# Reading the interface between a minibinder and a Knr4/Smi1-like protein

One arginine in a loop of the target sits between glutamates of the starting binder, pairing its positive charge with each. The target is a bacterial Knr4/Smi1-like domain-containing protein, and the binder is an 89-residue minibinder that meets it with its first and fourth helices.

Target: MQSIKWRKRSTFKEATNSQIEEVEEKLKIKFPTDYREFIKDHNGCSPIDKKVVSFQNSRESINNLLSIGDPTRPIDLLSTLDNVKDRLVDKIIPFATDAGGNLFCFDYRLSSQEPVIVFWDHEIANEDKGSSISYVCDSFTDLMDKLEEQH

Starting binder: MEASRLFREAMRAIQDRRSARDKRRAISRFIAFLRSERLEDLNESIEQLEAVLQHLDDDDDDDDDDDDDVDEELAELIHMLFLMYFSRR

Every structure here, and every verdict on whether binding rises, falls or holds, comes from computation rather than measurement. Each variant is compared with the parent, the best design so far. Changed residues always belong to the binder, and the partners they touch belong to the target.

## Where the two helices meet the target

Take M11L/S87H. Binder Met11 grazes target Asn63 and Ala99, and Ser87 grazes Asn83 and Arg87. Is this pair likely to harm binding?

Prediction: yes, likely harmful. His87 rests on Asn83 and Leu11 only brushes Ala99, while binder His79 loses Thr97 and Gly101. That lost packing may outweigh a new backbone hydrogen bond from binder Glu72 to Arg9.

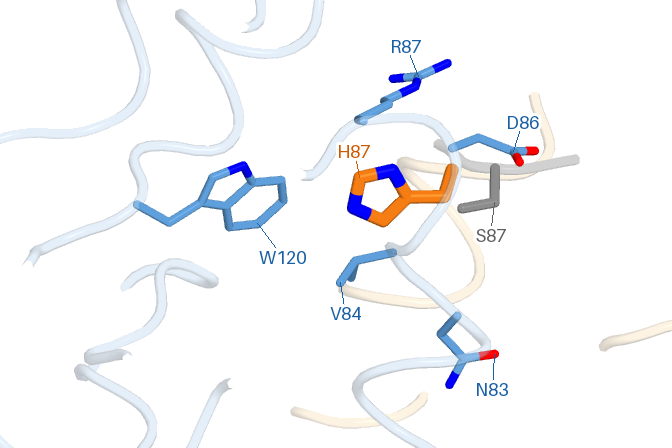
S87H near target Asn83 and Arg87, with the old side chain gray, the new one orange and target residues blue. In every panel, a dashed line is a polar contact in that particular model; the discussion ignores those that don't recur across predictions.

In S4Y/E76F/M84T/R89H, Ser4, Met84 and Arg89 make only glancing contacts, whereas Glu76 forms salt bridges with target Arg9 and Arg73 and lies against Pro74 and Ile75. How would binding shift?

Prediction: it would likely weaken greatly. No reliable complex emerges. Removing an acid from between arginines is the natural suspect, though the changes are not separated.

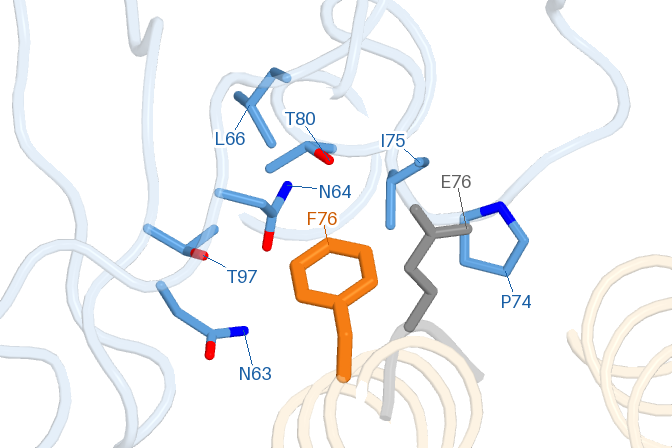
E76F near target Pro74 and Ile75.

Consider F7Y/M11Q/E72R/H79Y. Phe7 covers target Gly100 and Gly101, Met11 grazes Ala99, Glu72 pairs with Arg7 and Arg9, and His79 touches Thr97 and Gly101. Is this bad news for binding?

Prediction: yes, it is bad news. Tyr79 hydrogen-bonds to Thr80, but both new tyrosines leave Gly101. Arg72 sits near the like charges of Arg9 and Arg73, and binder Asp68 and Asp69 lose their salt bridges to Arg7. Repulsion probably contributes.

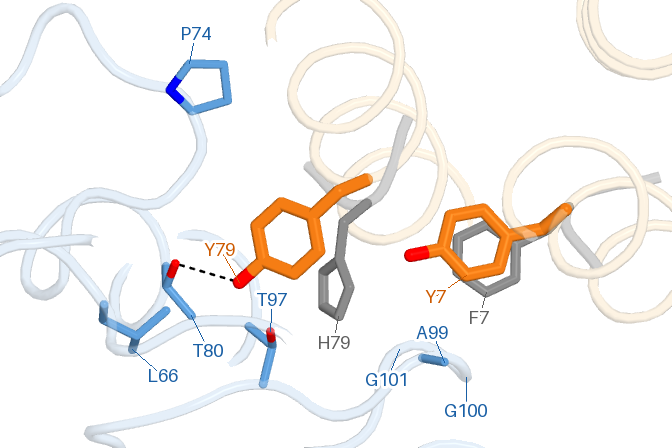
H79Y and F7Y near target Thr80, Thr97, Gly100 and Gly101.

F7Y/Q15D/E76N/L77K alters Phe7 on the glycines, Gln15 at the edge of Ala99, Glu76 between the arginines and Leu77 on Pro74. What effect should we expect?

Prediction: sharply diminished binding. The binder finds no dependable placement. Asparagine cannot replace glutamate's charge, and lysine adds positive charge near a basic patch, so either could be involved.

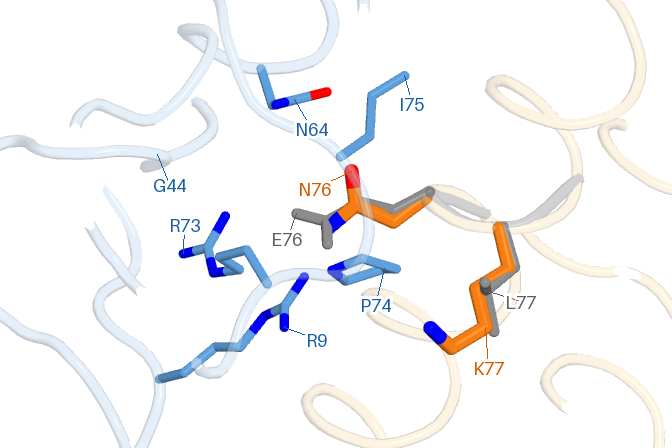
E76N and L77K near target Arg9, Arg73 and Pro74, with the variant laid onto the parent's pose.

In S4N/F7M/D68N/L77K, Ser4 skims target His122 and Glu123, Phe7 covers the glycines, Asp68 pairs with Arg7 and Leu77 touches Pro74. Does this set weaken binding?

Prediction: yes, it does. Asn4 meets Glu123 and Lys77 keeps Pro74, but Met7 loses Gly101 and Asn68 touches Arg7 without a salt bridge. The contacts single out no culprit.

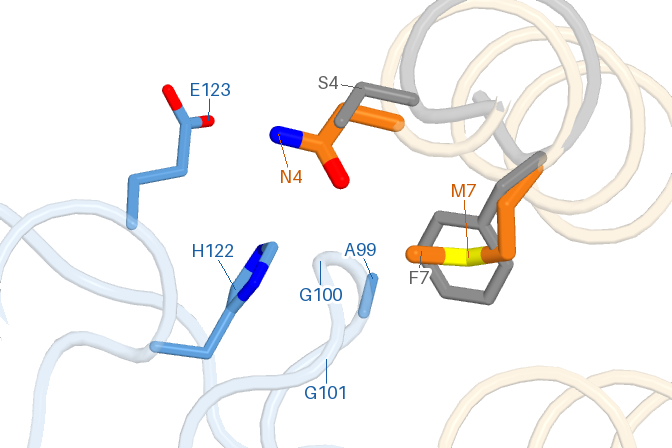
F7M and S4N near target Gly100, Gly101, His122 and Glu123.

## Along the fourth helix

H79M/S87Y replaces the histidine on target Thr97 and Gly101 and the serine beside Asn83 and Arg87. Is this variant a weaker or stronger partner?

Prediction: apparently neither, so the parent stays. Met79 adds Ile75, and Tyr87 spreads over Val84, Arg87, Trp120 and His122, hydrogen-bonding to the last one's backbone. Binder Leu83 loses Val84, which may offset these gains.

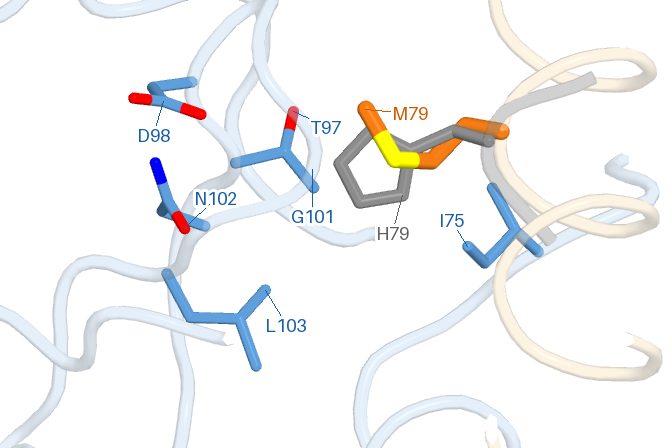
H79M near target Ile75, Thr97 and Gly101.

S4A/E72K changes the serine skimming His122 and Glu123 and the glutamate paired with Arg7 and Arg9. Is it likely to do harm?

Prediction: yes, likely severe harm. No credible bound arrangement remains. Since Ser4 contributes little contact, the likelier cause is a positive lysine facing positive arginines.

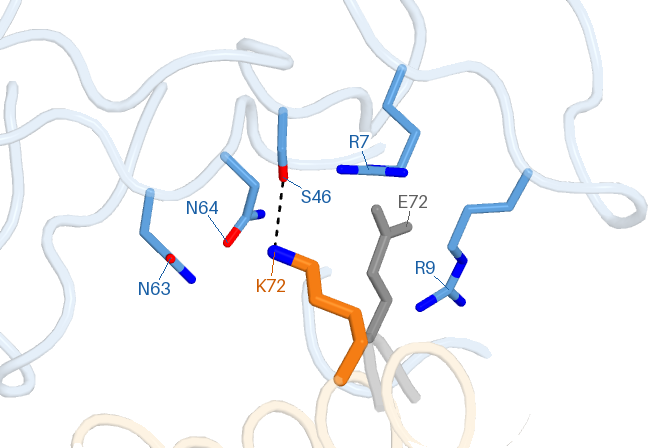
E72K near target Arg7 and Arg9.

Now try D69N/E76Q/L83E/R89S. Asp69 pairs with target Arg7 and hydrogen-bonds to Ser10, Glu76 engages Arg9 and Arg73, Leu83 rests on Val84, and Arg89 grazes Asn126. Which way would binding move?

Prediction: it would probably fall steeply. The model cannot place the binder with confidence. Acids vanish from the basic patch while another appears against a hydrophobic valine, and both moves could be costly.

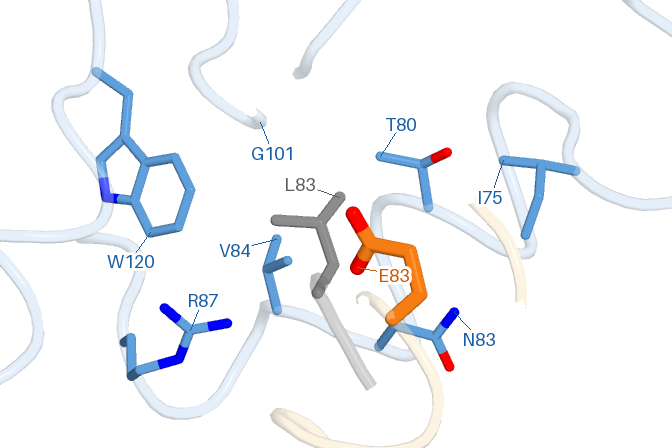
L83E near target Thr80, Val84 and Trp120.

M80V/S87K shortens the methionine lying on Pro74 and Ile75 and lengthens the serine near Asn83. Is that bad news?

Prediction: neither good nor bad, and the parent stays. Lys87 touches Asn83 and forms a salt bridge with Asp82, but Val80 no longer reaches Ile75, and binder Asp69 loses its salt bridge to Arg7. Gains and losses may cancel.

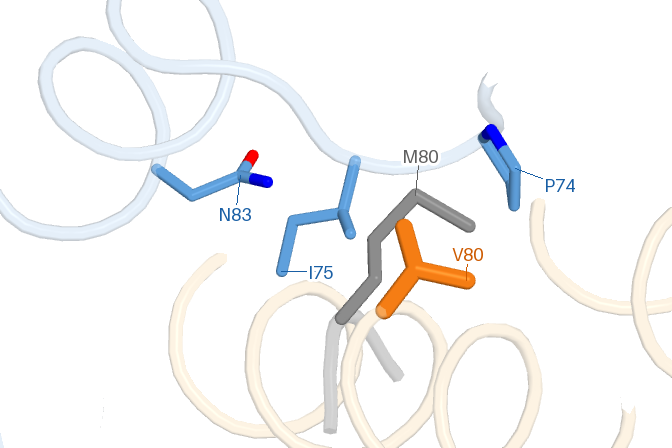
M80V near target Pro74 and Ile75.

In D59F/H79F, Asp59 is a loop residue with no lasting target contact, and His79 lies on Thr97 and Gly101. What is the expected effect?

Prediction: enhanced binding, and both changes enter the parent. Phe79 keeps the old partners and reaches Leu103, while binder Phe7 and Met11 settle on Ala99. Phe59 stays clear of the target, so a nonpolar ring fitting a largely nonpolar hollow is the plausible explanation, although H79F is not tested alone.

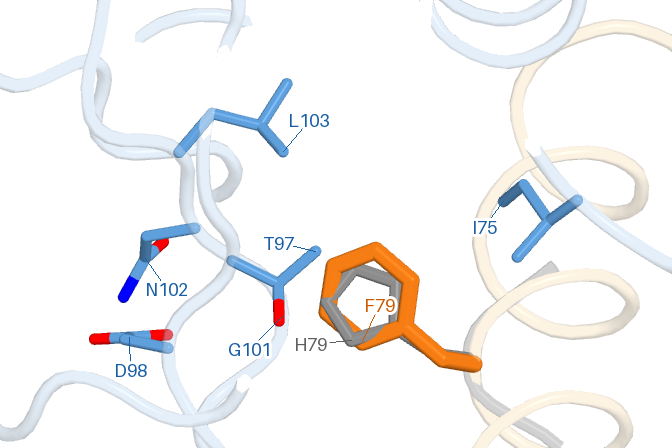
H79F near target Thr97, Gly101 and Leu103.

## The rim and the glycine loop

D68A removes an aspartate that touches target Arg7 and pairs with its charge. Does it weaken binding?

Prediction: no, binding looks unaffected, and the parent keeps Asp68. Alanine still touches Arg7. The salt bridge seems dispensable, perhaps because neighboring binder acids serve the same arginine.

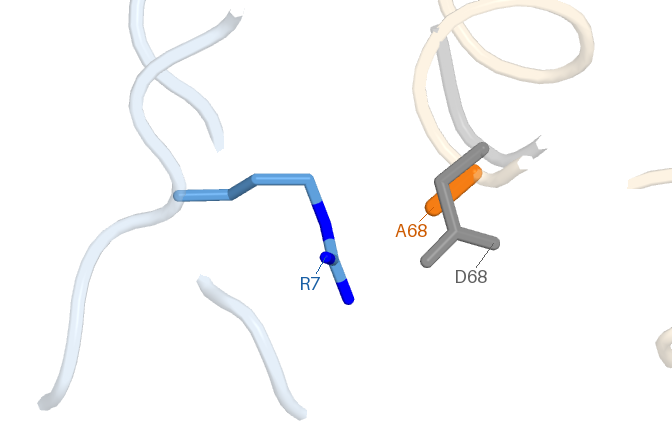
D68A beside target Arg7.

M84R replaces a methionine that only brushes target Asn83. Does that make a weaker or stronger partner?

Prediction: apparently neither, so Met84 stays. The arginine lies against Asn83 but finds no salt bridge. This position is probably exposed enough to accept a charge without profiting from it.

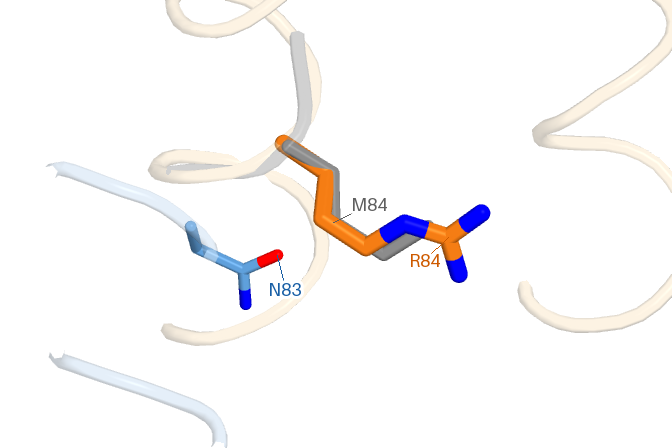
M84R beside target Asn83.

F7Y adds a hydroxyl to the ring now covering target Ala99, Gly100 and Gly101. Is that likely to be harmful?

Prediction: no, likely beneficial, and Tyr7 joins the parent. It keeps the packing and hydrogen-bonds to the backbone of Ala99. That bond probably outweighs small losses elsewhere, including binder Met11 on Ala99. The earlier variants containing F7Y may therefore have suffered from their other changes.

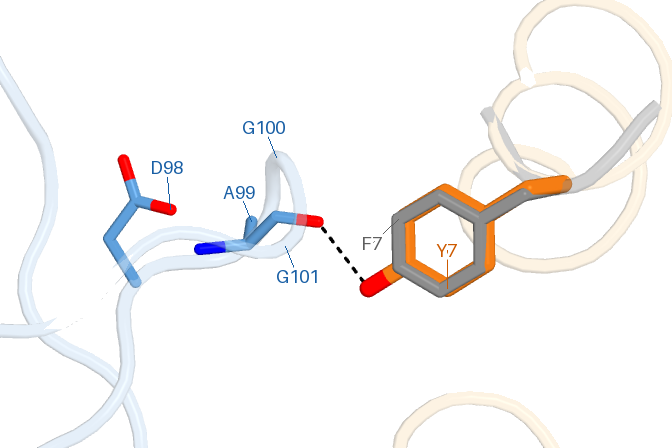
F7Y near target Ala99, Gly100 and Gly101.

F79Y adds the same hydroxyl to the ring on target Thr97, Gly101 and Leu103. How would binding shift?

Prediction: it would likely weaken greatly. Tyr79 loses Leu103 and gains no hydrogen bond, and binder Arg8 loses its salt bridge to Glu123. The hollow seems to accommodate a hydroxyl poorly. The same added group can thus help or hurt, depending on its surroundings.

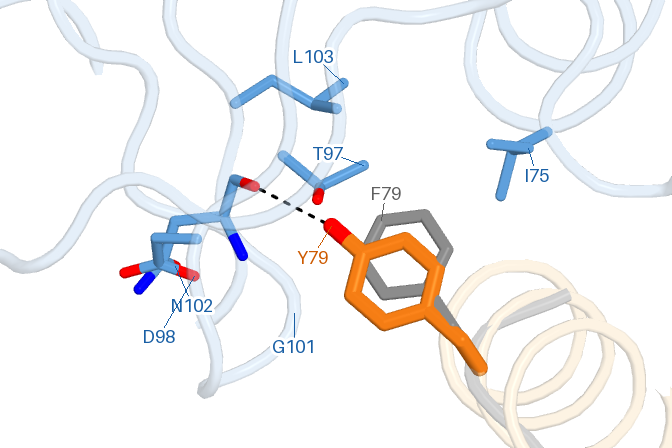
F79Y near target Thr97, Gly101 and Leu103.

## The hydrophobic face and its neighbors

Consider F79H/F82S/F86H/S87N. Phe79 fills the Leu103 hollow, Phe82 lies on Gly101 and His122, Phe86 meets His122 and Asn126, and Ser87 makes only light contact. Is this bad news?

Prediction: yes, very bad news. No trustworthy complex forms. Trading a row of phenylalanines for more polar side chains probably strips away much of the hydrophobic face, though their individual shares are unknown.

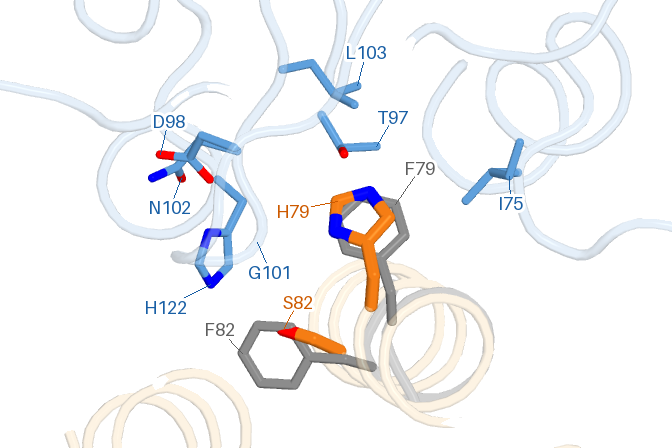
F79H and F82S near target Thr97, Gly101, Leu103 and His122.

In L77W/L83D, Leu77 touches target Pro74, while Leu83 rests on Val84 and makes a backbone hydrogen bond with Arg87. What should we expect?

Prediction: greatly diminished binding. Trp77 still meets Pro74, and Asp83 still meets Val84 but loses the hydrogen bond. Pressing a charge against valine is the likely cost, consistent with the variant containing L83E, though tryptophan's bulk could also matter.

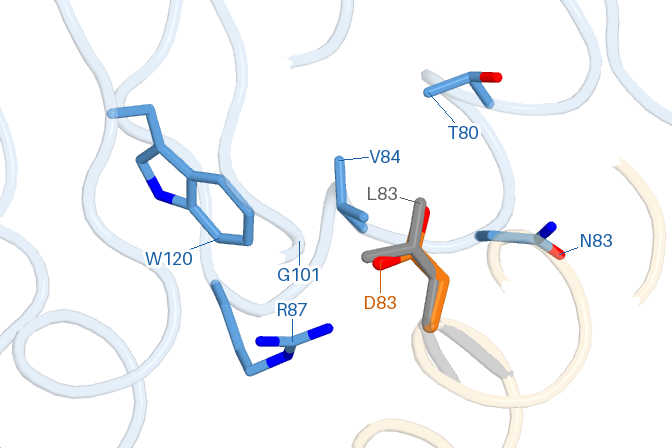
L83D near target Val84, Arg87 and Trp120.

Y7L/D65E/L77Y/S87K changes the tyrosine bonded to Ala99, an aspartate now without a steady partner, the leucine on Pro74 and the serine near Asn83. Does it weaken binding?

Prediction: no, it strengthens it, and all four changes enter the parent. Leu7 retains only Gly100, Glu65 has no steady partner, Tyr77 lies on Pro74, and Lys87 pairs with Asp82. Binder Ser4 now hydrogen-bonds to His122, and Met11 returns to Ala99. These gains may together repay the lost tyrosine bond, but no one change can claim the credit.

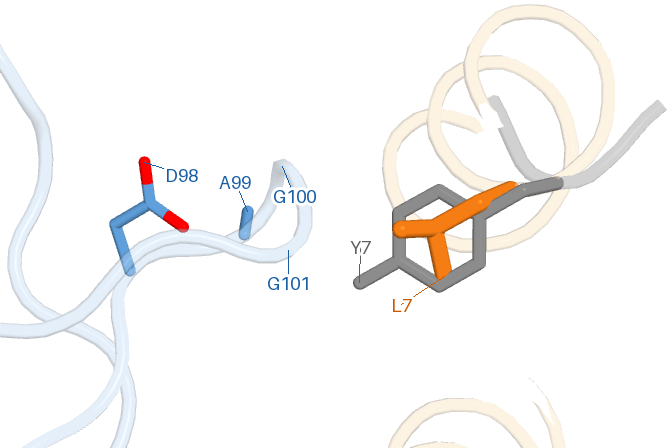
Y7L near target Ala99, Gly100 and Gly101.

In E72W/Y77L/M80L/R89D, Glu72 pairs with target Arg7 and Arg9, Tyr77 covers Pro74, Met80 spans Pro74 and Ile75, and Arg89 makes a backbone hydrogen bond with Arg87. Is the variant weaker or stronger?

Prediction: much weaker, it appears. Trp72 touches Arg9, Gly44, Cys45 and Ser46 but cannot form salt bridges. Leu77 keeps Pro74, Leu80 keeps only Ile75, and Asp89 disengages. Binder Phe79 also loses Leu103, and Phe86 loses Arg87. The new packing probably cannot replace the lost charge pairing and fit.

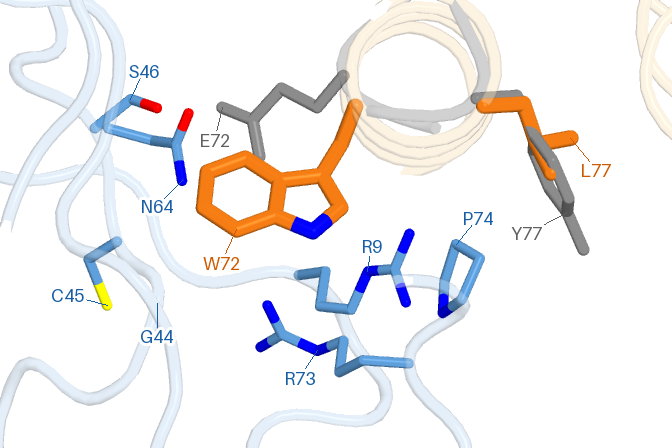
E72W and Y77L near target Arg9, Ser46 and Pro74.

## What this target asks of a binder

The best design carries F7L/D59F/D65E/L77Y/H79F/S87K. It is predicted to bind far better than the start, with a confidently modelled interface.

Best design: MEASRLLREAMRAIQDRRSARDKRRAISRFIAFLRSERLEDLNESIEQLEAVLQHLDDFDDDDDEDDDDVDEELAEYIFMLFLMYFKRR

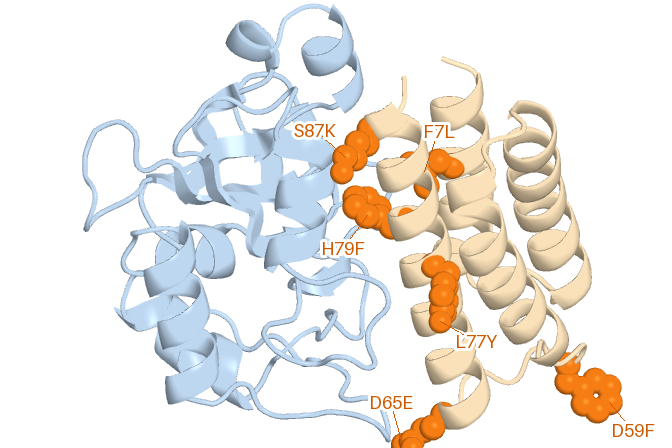
The whole final complex, with the target pale blue, the binder pale orange and side chains that differ from the start as orange spheres.

The predictions favor a fourth helix that is acidic at one end and hydrophobic farther along. Binder Glu72 and Glu76 face target Arg7, Arg9 and Arg73, and every variant replacing either fares worse, though always alongside other changes. Asp69 hydrogen-bonds to target Ser10, while the charge of Asp68 appears optional.

On the hydrophobic face, they favor phenylalanine at binder position 79, against target Thr97, Gly101 and Leu103, supported by Met80, Phe82, Leu83 and Phe86. Tyr77 on target Pro74 and Lys87 beside target Asp82 belong to the best combination, though neither is tested alone. Binder position 7, over the glycine loop, accepts tyrosine or, with accompanying changes, leucine.

The changes to avoid, by these predictions, are positive charge at binder position 72, loss of the acid at 72 or 76, a hydroxyl on the ring at 79, an acid at 83, and wholesale polar replacement of the phenylalanine row.